# Design review of an antibody Fv against Bacillus cereus group thiol reductase thioredoxin

Target sequence: MIILLCIAIFIEKKQDRIAEKDYYSNTISFSDLRKNIGDKKEQIVYFYQTSCIHCKKVSPIIVPLAKKLGIDMKVINIENVDSVWDEYNIVGTPTIIHFKDGKEKGRISGENSSREFKKWFAQIKVK

Starting Fv, numbered sequentially along each chain: VH: QVQLVQSGAEVKKPGASVKVSCKASGYTITSYNMHWVRQAPGQGLEWMGRISRYLDLKKYAPRLQDRVTMTRDTSTSTVYMELSSLRSEDTAVYYCARIRLRSPDSYWGQGTTVTVSS VL: DVVMTQSPLSLPVTLGQPASISCKSSQSVQFWDGDNWLHWFQQRPGQSPRRLIYKASNRDSGVPDRFSGSGSGTDFTLKISRVEAEDVGVYYCMQSFHEPWTFGQGTRLEIK

Modelled complex:
Amino acid sequence: MIILLCIAIFIEKKQDRIAEKDYYSNTISFSDLRKNIGDKKEQIVYFYQTSCIHCKKVSPIIVPLAKKLGIDMKVINIENVDSVWDEYNIVGTPTIIHFKDGKEKGRISGENSSREFKKWFAQIKVK
Amino acid sequence: QVQLVQSGAEVKKPGASVKVSCKASGYTITSYNMHWVRQAPGQGLEWMGRISRYLDLKKYAPRLQDRVTMTRDTSTSTVYMELSSLRSEDTAVYYCARIRLRSPDSYWGQGTTVTVSS
Amino acid sequence: DVVMTQSPLSLPVTLGQPASISCKSSQSVQFWDGDNWLHWFQQRPGQSPRRLIYKASNRDSGVPDRFSGSGSGTDFTLKISRVEAEDVGVYYCMQSFHEPWTFGQGTRLEIK
């Protein structure tokens, strides 16, 4: 019982490290995000948590999609950073927010189909 | 101890502006959002908007966005709410509040009565 | 805007008896992870509001355990297991899932 739980925890930690390499390498710091918003630079930011089951399902869809569409989507881990949740009024993860001209232009949250994400990213490119 | 102390009561004529201050102590005001909530006499609560903890990222209720401005002065640890083009229906008690939605801490100022009368 | 509808609007209660307040939202305030972005506030006579419950069921610091919140999606309830004299005031639900944040119209709790 205890040994099986330890093995499961170890496997989960290894999977988290693999996902970090594959989907979460294009990071931005909180300070750089705030600076870029203040400078009115366009930012497309994926807010996630390592423990987030829905993020594990969504990241393999949206990270390659953003690359394919030429969208520089930054990623930022908000696990255990309660103040950031409040700062951007994040009600859950996954959440992608589009910032432009010092403002939030739109967001998409939760599990969505590949088609819904494509539509949302297409709307960003027009805006 | 976290405290939010607001400026005193105001009496204004229609068409004027009011600027309410909220002085924070016991924490660094750039670490938390500040919200403004008002309550007309005998009425419920209305969220007016917030100013983010950093870089003046602001969100206002759509009903008020053309008339409300929220600002912050970090050197005095004070947040301000200014409401312009005042009308009689703006008569209310105005509260500043530090509200966190994922943790048990919530702090409110004592309220500032603004009376708009002709 | 999301409309928050409370019932009853007036709630006279005998000391020591339970009280229950309903809050219904015009749109869901529940996220995919199951979190409900519904909060309860108390305003005693002449005082600033005080939050009692956040995210439907979590008590704030210093809130007595006779207060409890429940519900999901669009239907929420605040319960007081045994009403005390200090519980007199107006109770508001508030949702923070959709912007603007919106409050219910309030439930006035009085001792009969």

All structures and binding outcomes here were computed rather than measured.

## The heavy-chain loops and light-chain W37

Variant heavy-chain I99V/R102E behaved in the prediction as a severely compromised binder relative to the start. I99 had made no steady contact, whereas R102 had formed a salt bridge with target D82 and rested against target W85. The variant could not be placed reliably on the target. Repulsion between the new glutamate and D82 was a plausible cause, although I99V may have contributed.

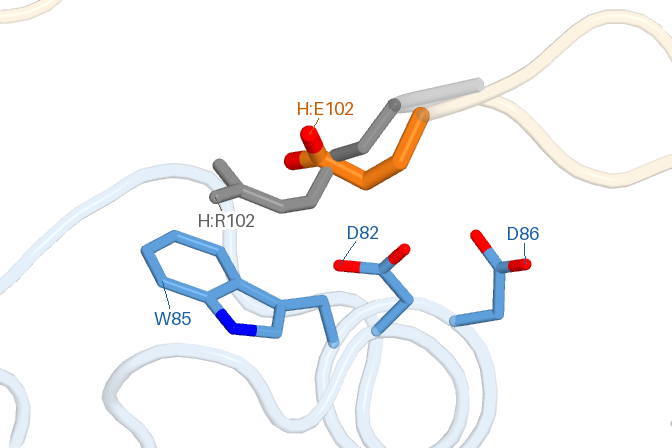
Heavy-chain R102E, with the old side chain in gray, the new one in orange, and target D82, W85 and D86 in blue. Each close-up shows one of several predicted models, with close polar atoms joined by dashes; the text goes by what most predictions agree on, which may be fewer bonds.

Heavy-chain R50Y with light-chain W37M left the Fv a far weaker predicted binder, with no dependable binding mode. R50 had only grazed target E87 and N89, while W37 had lain against target V91 and hydrogen-bonded to its backbone. Methionine lacks both the flat indole ring and its NH donor, which may explain the loss.

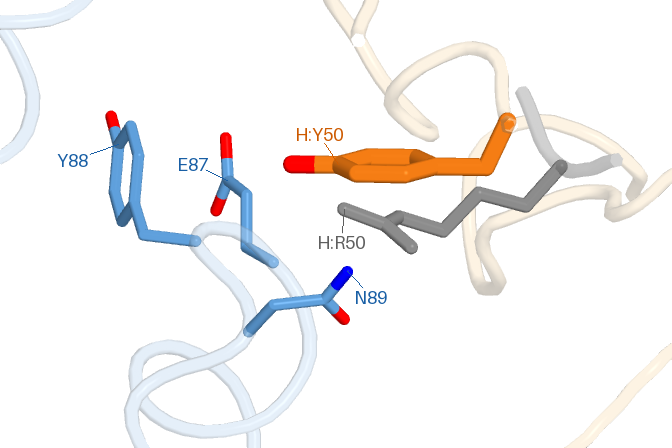
Heavy-chain R50Y beside target E87, Y88 and N89.

Compared with the start, still the best design so far, the Fv carrying heavy-chain L55D and light-chain D33N showed a large loss of predicted affinity. L55 had packed against target R34, and D33 had just brushed target H54. Aspartate might seem suited to an arginine neighbour, but it offers little nonpolar surface. Without a reliable complex, the cause remained uncertain.

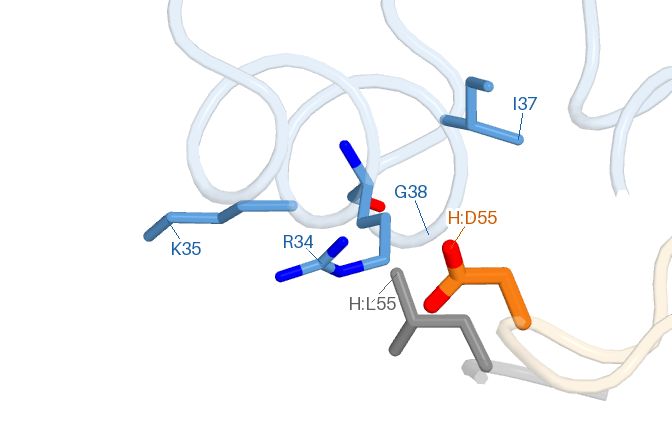
Heavy-chain L55D with target R34, K35, I37 and G38.

Variant heavy-chain S31V/L57K was modelled as a badly impaired binder and found no settled orientation. S31 had lacked a consistent partner, while L57 had leaned on target Y88. Putting a charge into that hydrophobic contact seemed the likelier problem.

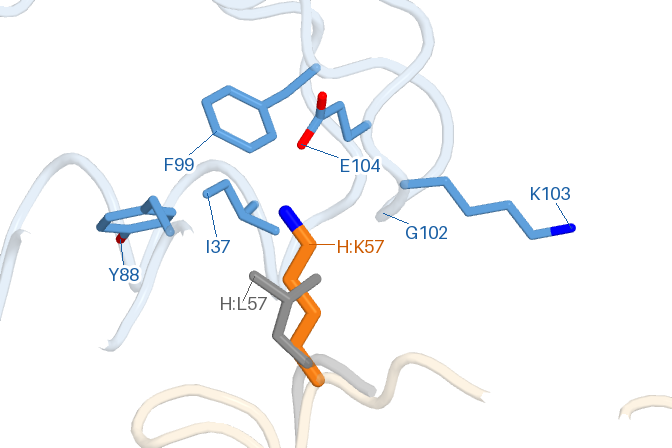
Heavy-chain L57K laid onto the earlier design's pose, among target I37, Y88, F99 and K103.

Heavy-chain S103N left the Fv about as good a predicted binder and was not kept. Serine had made no lasting contact, and asparagine only skimmed target D82 and D86, suggesting a peripheral position. Elsewhere, light-chain E99 came near the like-charged target E104.

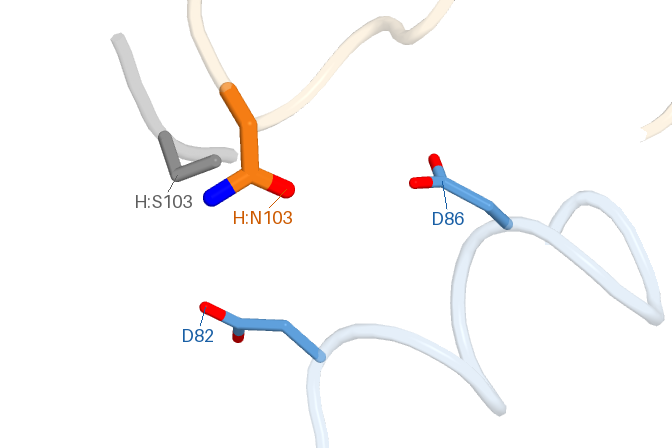
Heavy-chain S103N near target D82 and D86.

Against the best design so far, the Fv carrying heavy-chain R100N and light-chain W37F showed a steep drop in computed affinity and no trustworthy pose. Asparagine could not reproduce the R100 salt bridge to target D82. Phenylalanine, though aromatic, could not donate the W37 hydrogen bond to target V91. Either loss might have been responsible.

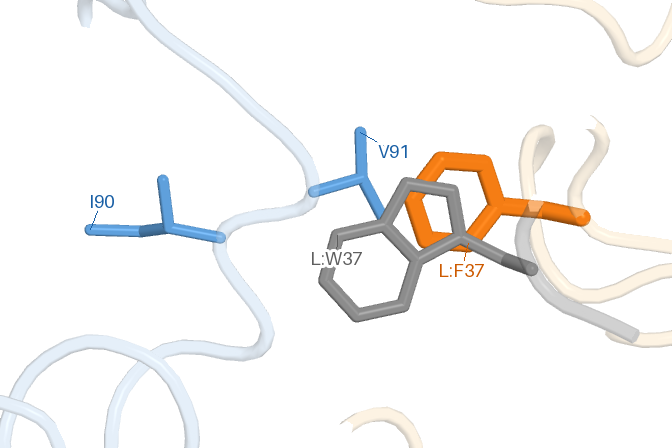
Light-chain W37F with target I90 and V91.

## Heavy-chain contacts around target R34 and E87

Variant heavy-chain Y54R behaved as a weaker binder in the prediction. Tyrosine had packed against target R34; arginine kept that contact and added a hydrogen bond to the R34 backbone. The cost of bringing two positive charges together probably outweighed the new bond.

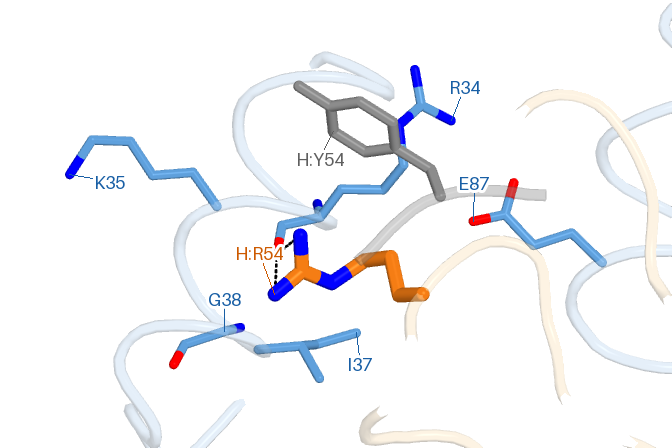
Heavy-chain Y54R with target R34, K35, I37, G38 and E87.

Heavy-chain R53K/R100G left the Fv a much poorer predicted binder, without a credible complex. R53 had touched target S83 and formed a salt bridge with target E87, while sitting near the positive target R34. Lysine preserved its charge, whereas glycine at 100 removed the side chain that paired with target D82 and may have loosened CDR-H3.

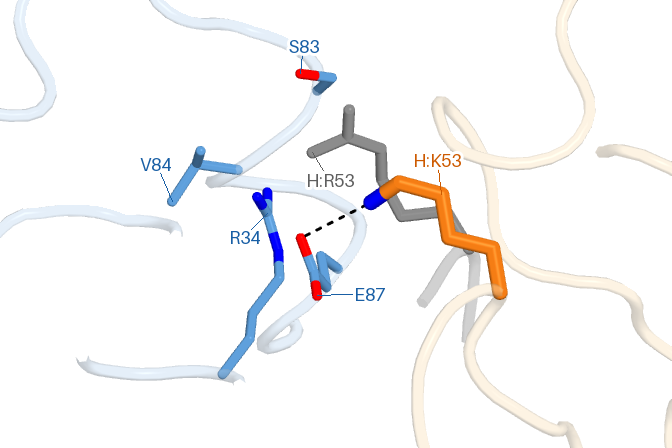
Heavy-chain R53K with target R34, S83, V84 and E87.

Relative to the best design so far, the Fv carrying heavy-chain R53Q/L101Y showed essentially no change in predicted affinity and was set aside. Q53 made no steady contact, giving up both the attraction to target E87 and the repulsion from target R34, which may have cancelled. Y101 only grazed target D86, to which the L101 backbone had hydrogen-bonded, and heavy-chain L55 gained contact with target Y88. This tolerance at 53 pointed to R100G as the likelier cause of the preceding loss.

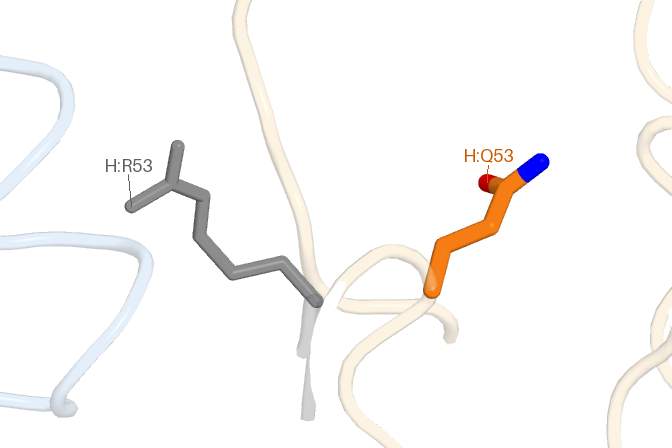
Heavy-chain R53Q, with the old binder laid onto the new pose and no target residue near enough to draw.

## The light chain around target V91 and G110

Variant heavy-chain L55W with light-chain W37V was predicted to be a severely compromised binder, and its placement was uncertain. Tryptophan may have crowded the spot where L55 had met target R34. Valine, meanwhile, offered neither the reach nor the hydrogen bond that W37 had brought to target V91.

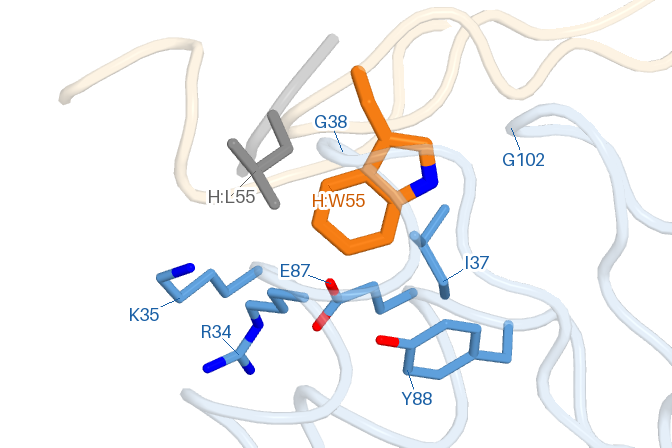
Heavy-chain L55W among target R34, I37, E87 and Y88.

Light-chain W32Q/W37A left the Fv far weaker in the calculation, again with no well-defined complex. It removed the rings that had covered target G110 and V91, respectively. The separate cost of W32Q was unknown, but every variant lacking W37 had so far fared very poorly.

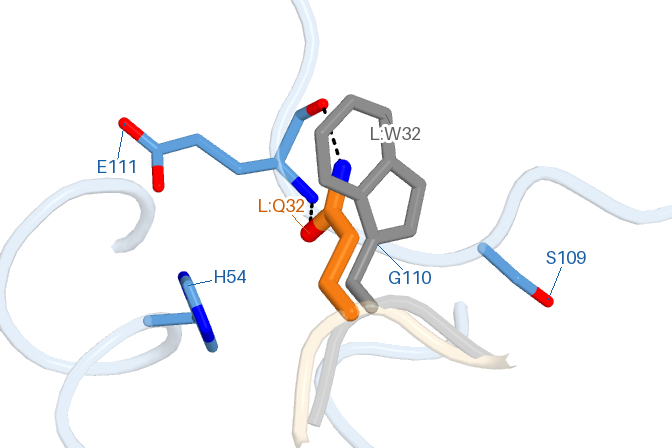
Light-chain W32Q with target H54, S109, G110 and E111.

Compared with the best design so far, the Fv carrying light-chain F31W/F97M showed a gain in predicted affinity, and both mutations were carried forward. W31 covered target V91, G92, T93, S109 and G110 as phenylalanine had, and added a hydrogen bond to the T93 backbone. M97 preserved the contact with V91, perhaps fitting it more flexibly.

Across the interface, heavy-chain Y54 gained a hydrogen bond to target R34, and heavy-chain D56 and R100 settled against target G102 and D86, respectively. Heavy-chain L55 lost its R34 contact. Neither mutation could be credited alone.

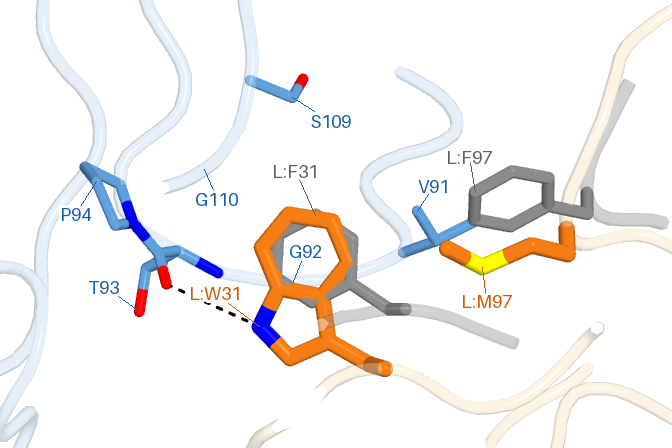
Light-chain F31W/F97M with target V91, G92, T93, P94, S109 and G110.

Variant heavy-chain R102K with light-chain W32Y was computed to be roughly equivalent to this new best and was not retained. K102 kept the salt bridge to target D82 and the contact with target W85, suggesting that either long, positive side chain could serve. W32 had by now been packing against and hydrogen-bonding to target H54. Y32 kept that packing, reached target G110 and E111, and bonded to the E111 backbone instead. Nearby heavy-chain contacts were both gained and lost.

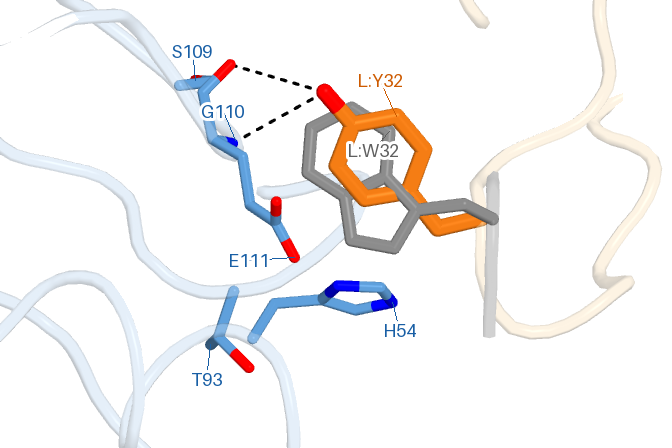
Light-chain W32Y with target H54, T93, S109, G110 and E111.

Light-chain W31F/W37Y made the Fv a far weaker predicted binder than the best design so far. F31 kept its packing but lost the bond to target T93, while Y37 still touched target V91 and bonded to its backbone. Among other shifts, heavy-chain R102 lost its salt bridge to target D82, and heavy-chain R100 gained one to target D86. These changes did not readily explain so large a drop.

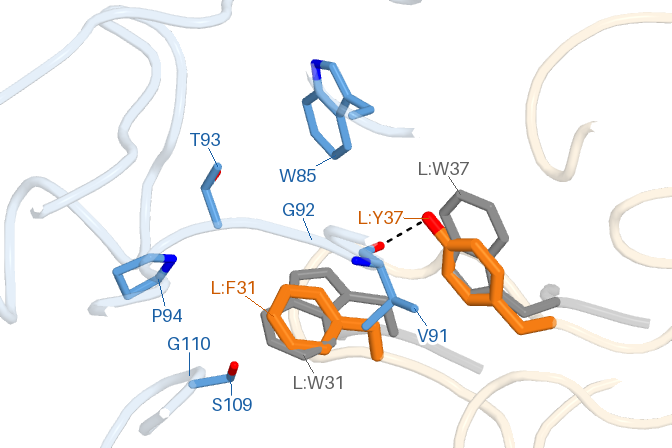
Light-chain W31F/W37Y with target W85, V91, G92, T93, S109 and G110.

## CDR-H2 and CDR-L1

In comparison to the best design so far, the Fv carrying heavy-chain Y54E showed higher predicted affinity, and the mutation was kept. Tyrosine had packed against and hydrogen-bonded to target R34 and E87; glutamate replaced these contacts with a salt bridge to R34. Together with the Y54R result, this suggested that charge complementarity mattered here. Heavy-chain L55 also settled against target R34 and I37, and heavy-chain N33 bonded to the E87 backbone, while heavy-chain D56 and R100 lost their recent packing.

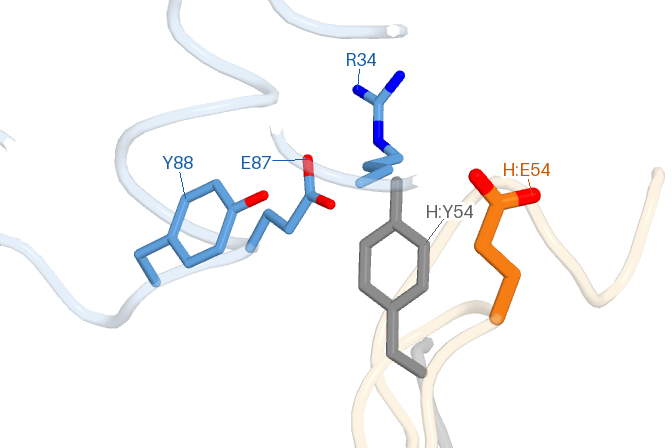
Heavy-chain Y54E with target R34, E87 and Y88.

Variant heavy-chain R50Q with light-chain W31F behaved as a further improved binder in the prediction and was adopted. R50 had rested on target N89, close to the positive target R107. Glutamine hydrogen-bonded to N89 and removed that like-charge pairing. The restored F31 covered the same residues as W31, whose bond to target T93 had already disappeared. The contacts therefore hinted at R50Q as the source of the gain, though it was never tested alone.

Elsewhere, heavy-chain K59 gained a salt bridge to target E104 while approaching R107, light-chain W32 made a backbone hydrogen bond to target H54, and heavy-chain L57 left target I37.

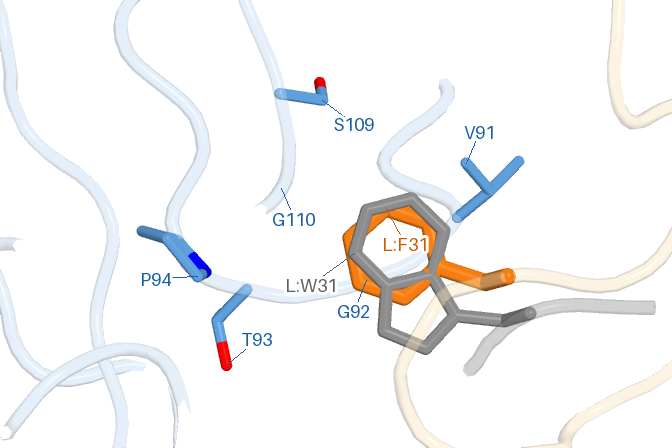
Light-chain W31F with target V91, G92, T93, P94, S109 and G110.

## The whole interface

The best design overall carried heavy-chain R50Q/Y54E and light-chain F97M. It was predicted to bind far better than the start, with a confidently modelled interface.

Final sequence: VH: QVQLVQSGAEVKKPGASVKVSCKASGYTITSYNMHWVRQAPGQGLEWMGQISRELDLKKYAPRLQDRVTMTRDTSTSTVYMELSSLRSEDTAVYYCARIRLRSPDSYWGQGTTVTVSS VL: DVVMTQSPLSLPVTLGQPASISCKSSQSVQFWDGDNWLHWFQQRPGQSPRRLIYKASNRDSGVPDRFSGSGSGTDFTLKISRVEAEDVGVYYCMQSMHEPWTFGQGTRLEIK

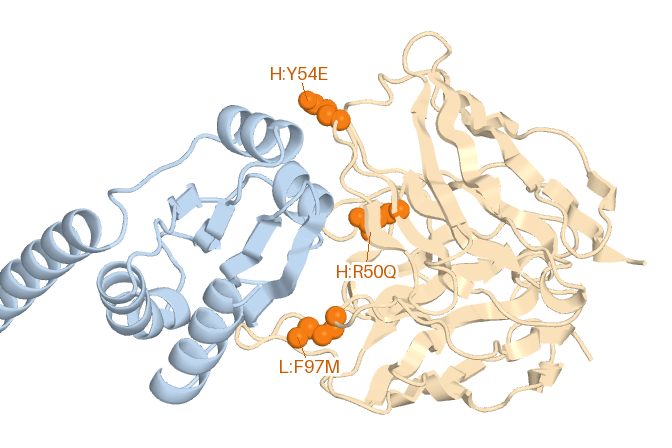
The final complex, with the target in pale blue, the binder in pale orange and side chains that differ from the start as orange spheres.

Around target V91 and G110, the predictions favored hydrophobic coverage. Light-chain W37 looked the most important to keep: every replacement fared far worse, although each came with a second mutation. Light-chain position 31 accommodated phenylalanine or tryptophan, 32 accommodated tryptophan or tyrosine, and methionine suited 97.

Opposite target D82 and D86, the predictions favored long, positive side chains at heavy-chain 100 and 102, supported by hydrogen bonds from heavy-chain N33 and the L101 backbone. They preferred glutamate at heavy-chain 54 beside target R34, although the final model showed only packing there. A neutral hydrogen-bonding residue appeared to suit heavy-chain 50, and leucines at heavy-chain 55 and 57 covered target I37, Y88 and F99.

The predictions argued against arginine at heavy-chain 54. Less directly, through paired mutations, they also argued against removing the positive charges from CDR-H3, putting a charge at heavy-chain 55 or 57, and replacing light-chain W37.